# Fitting a nanobody to the loops of a dehydratase

How do you bind a surface where greasy side chains sit among exposed backbone groups and charges? Covering the nonpolar parts is generally rewarding, but any polar group buried along the way loses its water and needs a new partner. That is the problem posed by this loop-rich site on hydroxymyristoyl-ACP dehydratase from Desulfosarcina.

Target sequence: MWYEMKIRTMPDSTDRVAEATIAPDSPWFDGHFPNQPVLPGIAQLEMVFDLIRRYASRPLRIAEVSRVRFKRMIVPEDRVTIVATPRPANANVYTFRLEKADGLVTTGTMTVETTTEETDN

Starting nanobody (VHH): QVKLEESGGGLVQAGGSLRLSCAASGRTSSIDSMGWFRQTPGKERELVAAIELEFGPPHYADSVKGRFTISRDNAKSTVYLQMNSLKPEDTAVYYCAALRLRVKKYYWGPGTQVTVSS

Here is the predicted structure of the unmutated complex.
């Protein structure tokens, strides 16, 4: 299991919010790094994308990631809150952040788009 | 399929500085992280510093924090290790390493000797 995500319902907000825990035996920590297990930056972005696409009615892909800032590390057994907020003027653009109990972990912007591939048969 | 080549090692007096470079060639687009390990005879390799090539902060062993700085130049597929305030216990063979995270595979350079004299 790479990680587990639990969606938090936010009925009065456009924010999409989830909590994630990454077990010590997650493949994300294997070799990254010996005696210093830390969650890779790319894994954090995959979690953000998983949150965004959870409610999509069509397949999505990441079009762009920008303005990413890493402030804290995520280590095994951390409980991480992921927040993705659609921009009012363009619902394909999300600002995002990851947080844990002792503060902000990562912020950035993720732009998604529907895949152009049609389902053929 | 990835080849690593270190440079910049040598002999330096305690308190001095060295800058190591590691250039990656071959199928470099699959590399997630690069870094430096070191080894003295009779001991296992230990992580010194590592950096994620696309997204993520640098990582350091406690013994080198504040003295060593890792940096990257993605256009050249190269990482650098600036080693300041060198101590005799920093003497070791320094190995560049590249990690493909999804397949859990490390690639290793041949190593470069760093010797810090008292």
């Amino acid at each position: 299991m790479w990680y587990e995500m639990k969606i938090r319902t936010m009925p009065d907000s456009t924010d999409r919010v989830a909590e994630a825990t990454i077990a010590p035996d997650s493949p994300w920590f294997d070799g990254h790094f010996p005696n210093q297990p830390v969650l890779p930056g790319i894994a954090q972005l995959e979690m953000v994308f998983d949150l965004i696409r959870r409610y999509a009615s069509r397949p999505l892909r990441i079009a762009e990631v920008s303005r990413v800032r890493f402030k804290r590390m995520i280590v095994p057994e951390d409980r991480v809150t992921i927040v993705a907020t659609p921009r009012p003027a363009n619902a394909n653009v999300y600002t995002f952040r990851l947080e844990k109990a002792d503060g902000l972990v990562t912020t950035g912007t993720m732009t998604v788009e529907t895949t152009t591939e049609e389902t053929d048969n | 399929q990835v080849k690593l080549e270190e440079s910049g090692g040598g002999l330096v007096q305690a308190g001095g500085s060295l800058r190591l470079s590691c250039a990656a060639s071959g199928r470099t687009s699959s590399i997630d992280s690069m870094g430096w390990f070191r080894q003295t005879p009779g001991k296992e390799r230990e992580l010194v510093a590592a950096i994620e090539l696309e997204f993520g902060p640098p990582h350091y062993a406690d013994s080198v924090k504040g003295r060593f700085t890792i940096s990257r130049d993605n256009a050249k597929s190269t990482v650098y290790l600036q080693m300041n305030s060198l101590k005799p216990e920093d003497t070791a063979v320094y190995y560049c390493a590249a990690l493909r995270l999804r397949v859990k595979k490390y690639y290793w350079g041949p190593g470069t000797q760093v010797t810090v004299s008292s």

Numbering runs sequentially along each chain, without an antibody scheme. All structures and effects on binding here are a prediction model's judgments, not measurements.

The binder starts with its CDR2 loop against target F33, P40 and F70, and its CDR3 loop along target P27 to H32. Each trial edits the current lead, meaning the best design so far.

## CDR2 and CDR3 across the target loops

Q: What happens when the binder takes E52L and Y106R together?

A: The pair is computed to be unfavorable. Binder E52 in CDR2 and Y106 in CDR3 hydrogen-bond to the backbone of target G41 and G31, respectively. Leucine's side chain cannot make such a bond, but the variant has no reliable pose, and neither edit can be blamed alone.

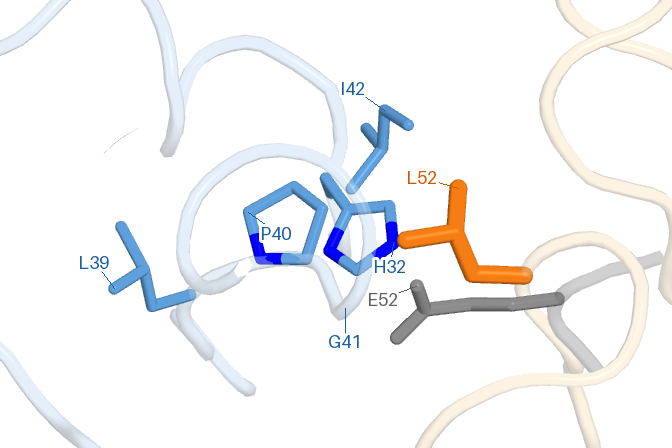
E52L overlaid on the earlier pose near target P40 and G41, with the old side chain gray, the new one orange and target residues blue. Throughout, dashed lines are the polar contacts of just the one model drawn; the text goes by what most predictions agree on, which may be fewer bonds.

Q: How does P57L in CDR2 fare?

A: It is computed to be favorable and joins the current lead. Leucine rests against target F70 as proline did, while binder H59 loses touch with target M73. The contacts offer no clear explanation, though removing proline may let the loop relax.

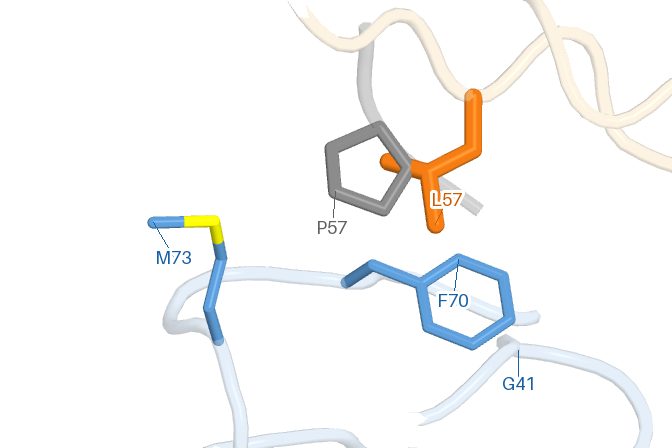
P57L beside target G41, F70 and M73.

Q: What about K104T with Y106F in CDR3?

A: This combination is computed to be strongly unfavorable. Binder K104 forms a salt bridge with target D30, and binder Y106 bonds to the target backbone. The edits remove a charge and a hydroxyl. Either loss could matter, but the model cannot place the variant with confidence.

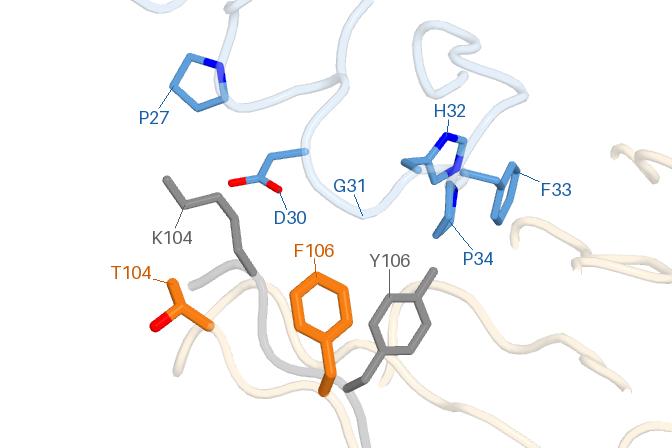
K104T and Y106F overlaid on the earlier pose near target P27, D30 and G31.

Q: What do F55L and H59Q do in CDR2?

A: Their computed effect is strongly unfavorable. Binder F55 lies against target L45, V65 and F70, and binder H59 against target F33 and V38. Giving up both rings plausibly leaves these nonpolar patches poorly covered, although the new pose is uncertain.

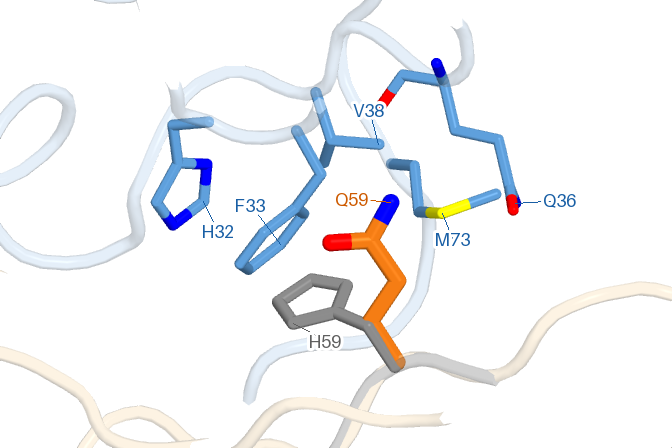
H59Q overlaid on the earlier pose near target F33, V38 and M73.

Q: How does the site respond to L99D in CDR3?

A: The edit is computed to be unfavorable. Binder L99 leans on target H32, and with aspartate no dependable pose emerges. A carboxylate can pair with histidine, but here the cost of shedding its water may outweigh that.

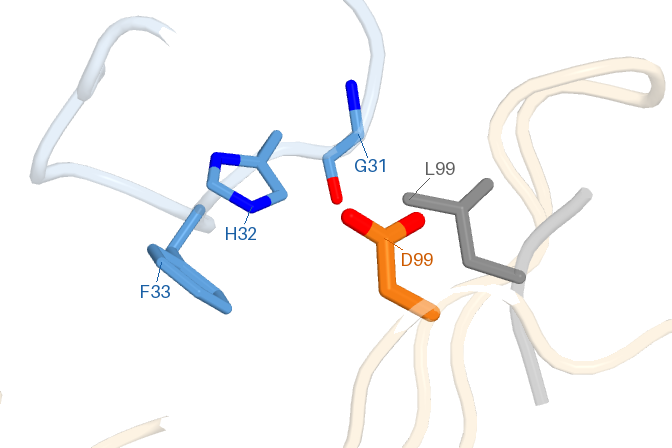
L99D near target G31, H32 and F33.

## Around target H32 and F70

Q: What follows from L57R in CDR2 plus L101Y in CDR3?

A: Together they are computed to be favorable, and both are carried forward. Binder R57 keeps the contact with target F70 and adds a hydrogen bond to the backbone of target L39. Binder Y101 retains leucine's contacts with target W28, H32, P40 and I42, and also hydrogen-bonds to that histidine. Elsewhere, binder H59 regains target M73 and binder K104 loses its salt bridge. This trial cannot divide the credit.

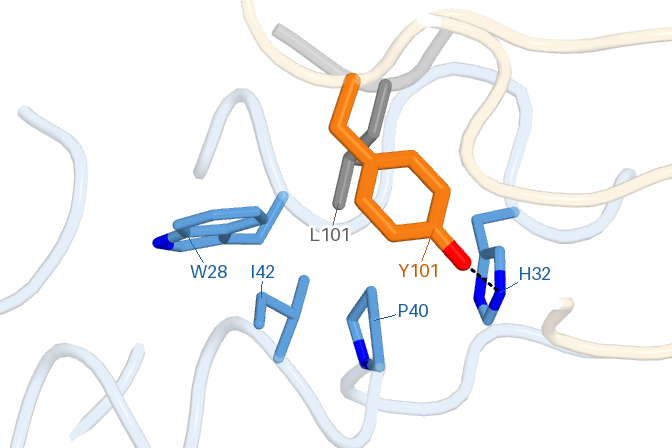
L101Y among target W28, H32, P40 and I42.

Q: What does the smaller ring of Y101H do?

A: It is computed to be unfavorable. Histidine still meets target W28, H32 and P40, but loses both the contact with target I42 and tyrosine's hydrogen bond. Its polar ring may be a poor match for these largely nonpolar neighbors.

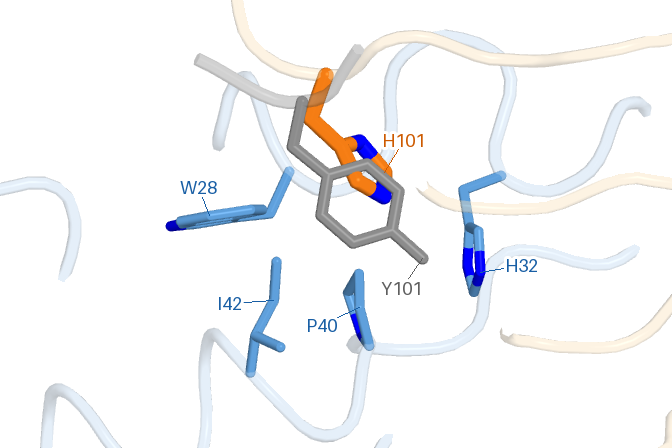
Y101H with target W28, H32, P40 and I42.

Q: And F55D, back in CDR2?

A: The computed result is strongly unfavorable. Binder F55 nestles against target L45, V68 and F70, while the aspartate variant cannot be positioned reliably. Those hydrophobic side chains presumably offer a charge nothing in exchange for its water.

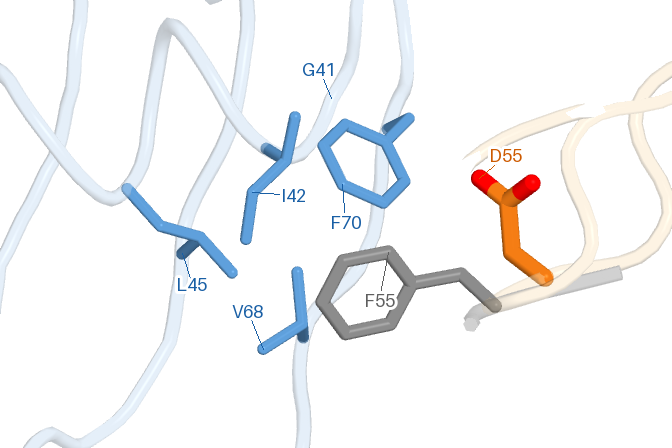
F55D near target L45, V68 and F70.

Q: How does R57V compare with the current lead?

A: Valine is computed to be unfavorable. It touches target F70 but cannot make arginine's bond to the backbone of target L39. That suggests the bond is useful, though contacts also shift in CDR3, where binder Y101 moves its hydrogen bond from target H32 to the backbone of target W28.

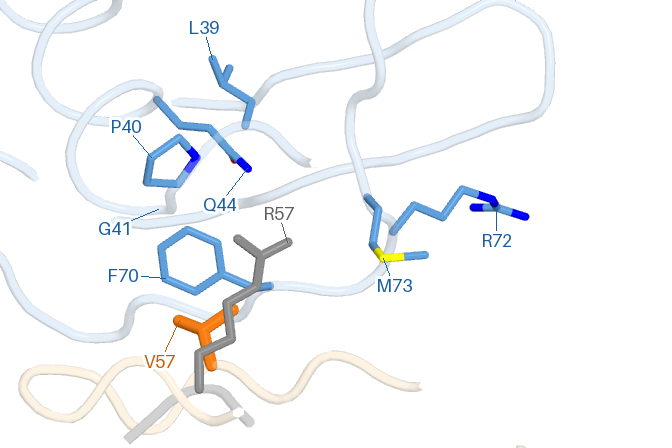
R57V near target L39 and F70.

## Target I42 and its neighbors

Q: What comes of E54M in CDR2?

A: Methionine is computed to be favorable and enters the current lead. Binder E54 has no lasting target contact, whereas M54 reaches target I42, and binder F55 gains target G41. A flexible, nonpolar side chain probably extends the hydrophobic patch.

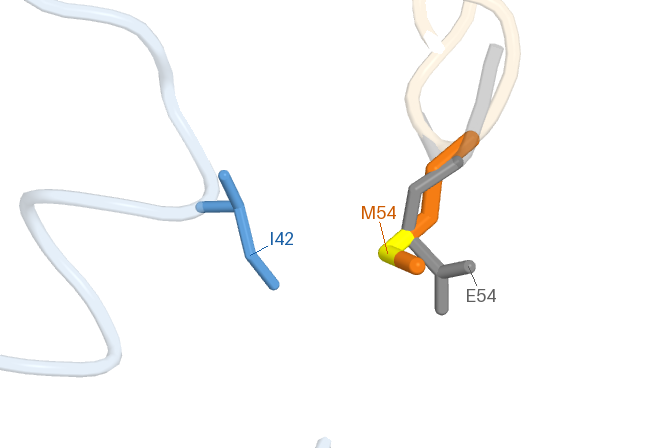
E54M next to target I42.

Q: What if F55Q is combined with R57Y?

A: The two are computed to be strongly unfavorable. Binder Q55 takes over the bond to the backbone of target L39 but gives up target I42, L45 and V68. Binder Y57 touches only target M73, and binder Y101 parts from target H32. The relocated hydrogen bond apparently cannot repay the lost packing.

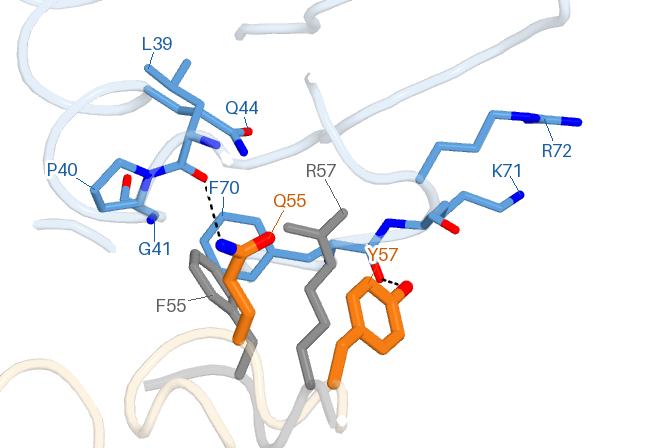
F55Q and R57Y near target L39, G41 and F70, with the old binder overlaid on the new pose.

Q: Where does Y101T leave CDR3?

A: It is computed to be roughly neutral, so tyrosine stays. Threonine keeps only target W28, dropping target H32, P40 and I42. Other residues may compensate: binder D32 picks up target I42, while binder R102 meets target W28 and forms a salt bridge with target E46.

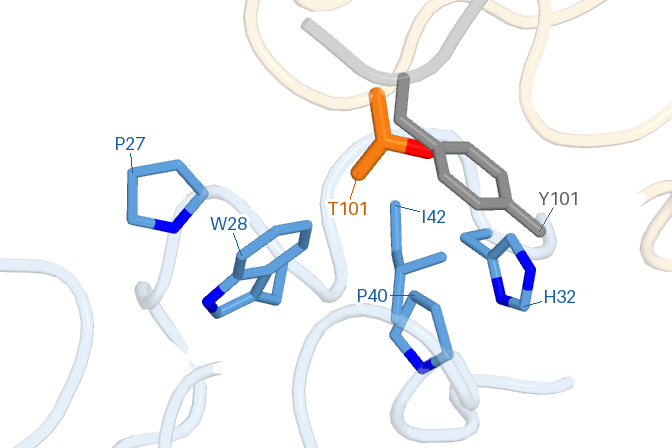
Y101T near target W28, H32, P40 and I42.

Q: What is the effect of S33T in CDR1 alongside Y101L?

A: The pairing is computed to be favorable, and both edits are kept. Binder S33 only grazes target H32 and F33, whereas threonine sits against both and hydrogen-bonds to the histidine. The restored binder L101 touches target H32 and P40 without tyrosine's bond. Threonine may take over that polar role, but its share is not isolated.

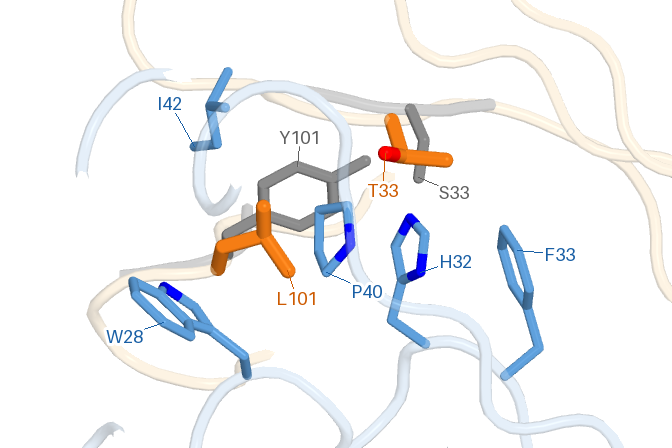
S33T and Y101L around target H32, F33 and P40.

Q: How does the larger ring of F55W fare?

A: Tryptophan is computed to be strongly unfavorable. It keeps phenylalanine's contacts with target G41, I42, L45 and F70 but misses target V68. That is a modest change for so large an effect, and may mean the bulkier ring cannot seat properly.

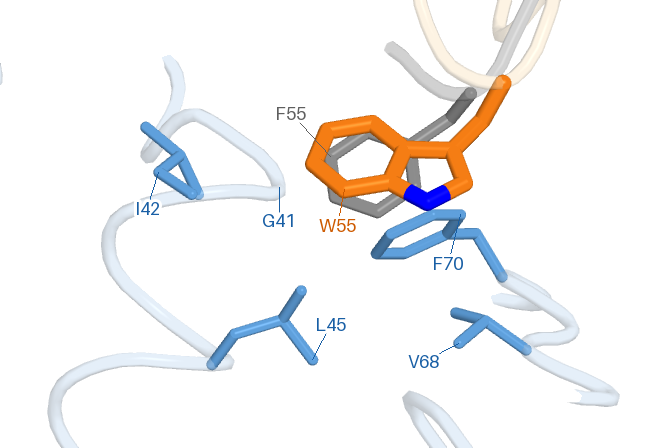
F55W among target I42, L45, V68 and F70.

## The CDR3 edge and the interface core

Q: What does K105Q in CDR3 change?

A: The edit is computed to be favorable and becomes part of the current lead. Neither lysine nor glutamine holds a steady contact with the target. Binder D32 gains target I42, but the contacts do not really explain the result.

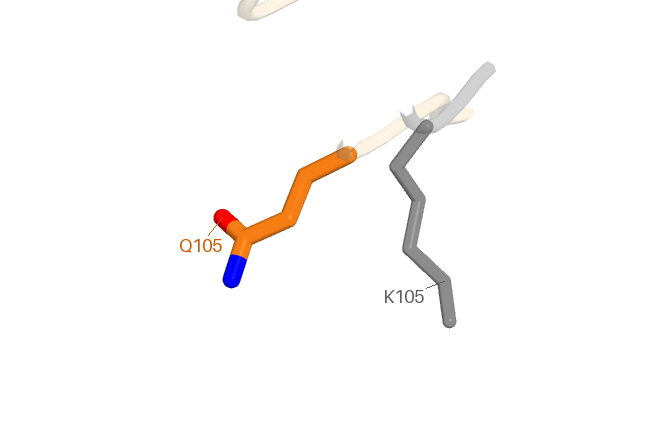
K105Q, with no target residue near enough to draw.

Q: How about A50S in CDR2 with L101F?

A: These are computed to be strongly unfavorable. Binder residue 50 still touches target F33, and binder F101 meets target W28, H32, P40 and I42, as leucine does in the current lead. However, binder T33 loses its bond to target H32, binder E52 leaves that histidine, and binder D32 leaves target I42. Added bulk at either position might displace them.

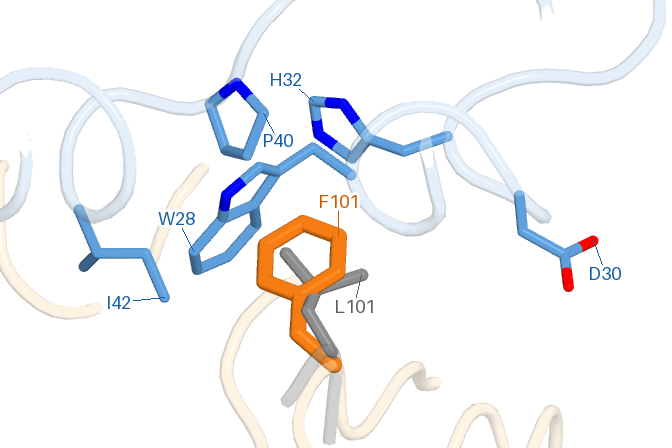
L101F among target W28, H32, P40 and I42.

Q: What happens with T33R in CDR1?

A: Arginine is computed to be strongly unfavorable. Binder T33 fits against target H32 and F33, where a long, charged side chain probably lacks room. The variant yields no trustworthy pose to confirm this.

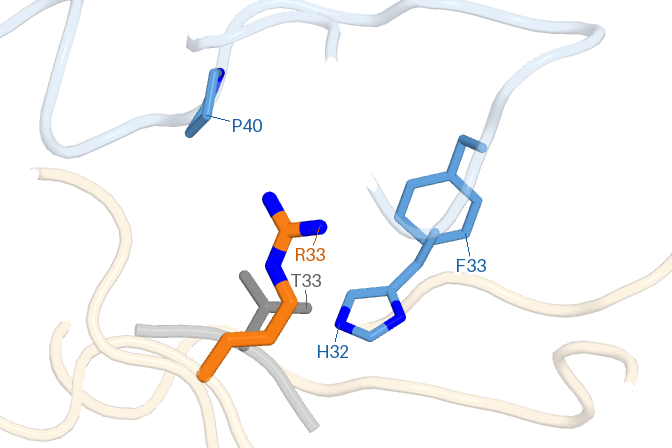
T33R near target H32, F33 and P40.

Q: What do F55Y and H59W do together in CDR2?

A: The computed outcome is strongly unfavorable. Binder Y55 trades target G41 and V68 for V65, and binder W59 trades target V38 for Q36 and M73. New contacts appear elsewhere, but binder T33 loses target H32. Either enlarged side chain may nudge the binder out of place.

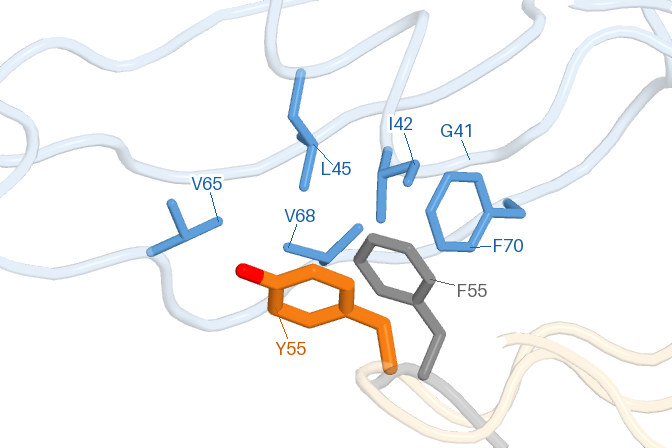
F55Y near target L45, V65, V68 and F70.

## What this surface asks of a binder

The best design overall carries S33T, E54M, P57R and K105Q, with leucine back at position 101. Its predicted binding is far more favorable than that of the starting nanobody, and its interface is modelled with confidence.

Final sequence: QVKLEESGGGLVQAGGSLRLSCAASGRTSSIDTMGWFRQTPGKERELVAAIELMFGRPHYADSVKGRFTISRDNAKSTVYLQMNSLKPEDTAVYYCAALRLRVKQYYWGPGTQVTVSS

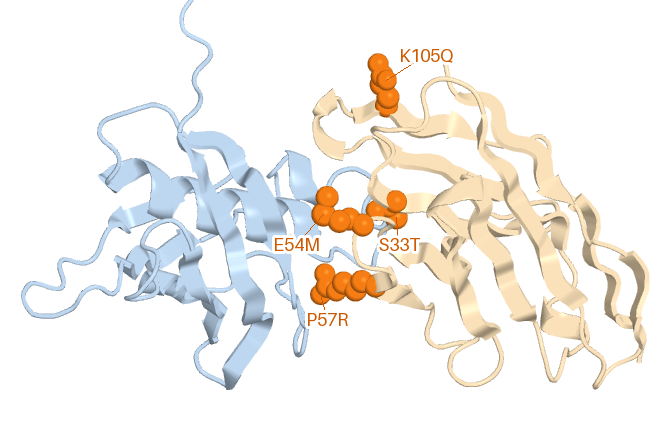
The final complex, with the target pale blue, the binder pale orange and side chains that differ from the start as orange spheres.

The predictions most clearly favor phenylalanine at binder position 55, against target I42, L45, V68 and F70. Beside it they favor a nonpolar methionine at 54, and an arginine at 57 that can touch target F70 while bonding to the backbone of target L39.

Around target H32, they favor a compact hydrogen-bonding threonine at binder 33 together with leucine at 101, plus leucine at 99. Binder position 101 shows no simple size rule, since threonine matches tyrosine while histidine falls short. Glutamine is preferred to lysine at binder 105, for unclear reasons. Binder A50, E52, H59, K104 and Y106 look worth keeping, although each is changed only in a paired edit.

The predictions argue against aspartate at binder 55 or 99, a bulkier ring at 55 and arginine at 33. Overall, they favor closely fitted nonpolar side chains, with polar groups placed where the target's backbone, histidine or acidic residues can partner them.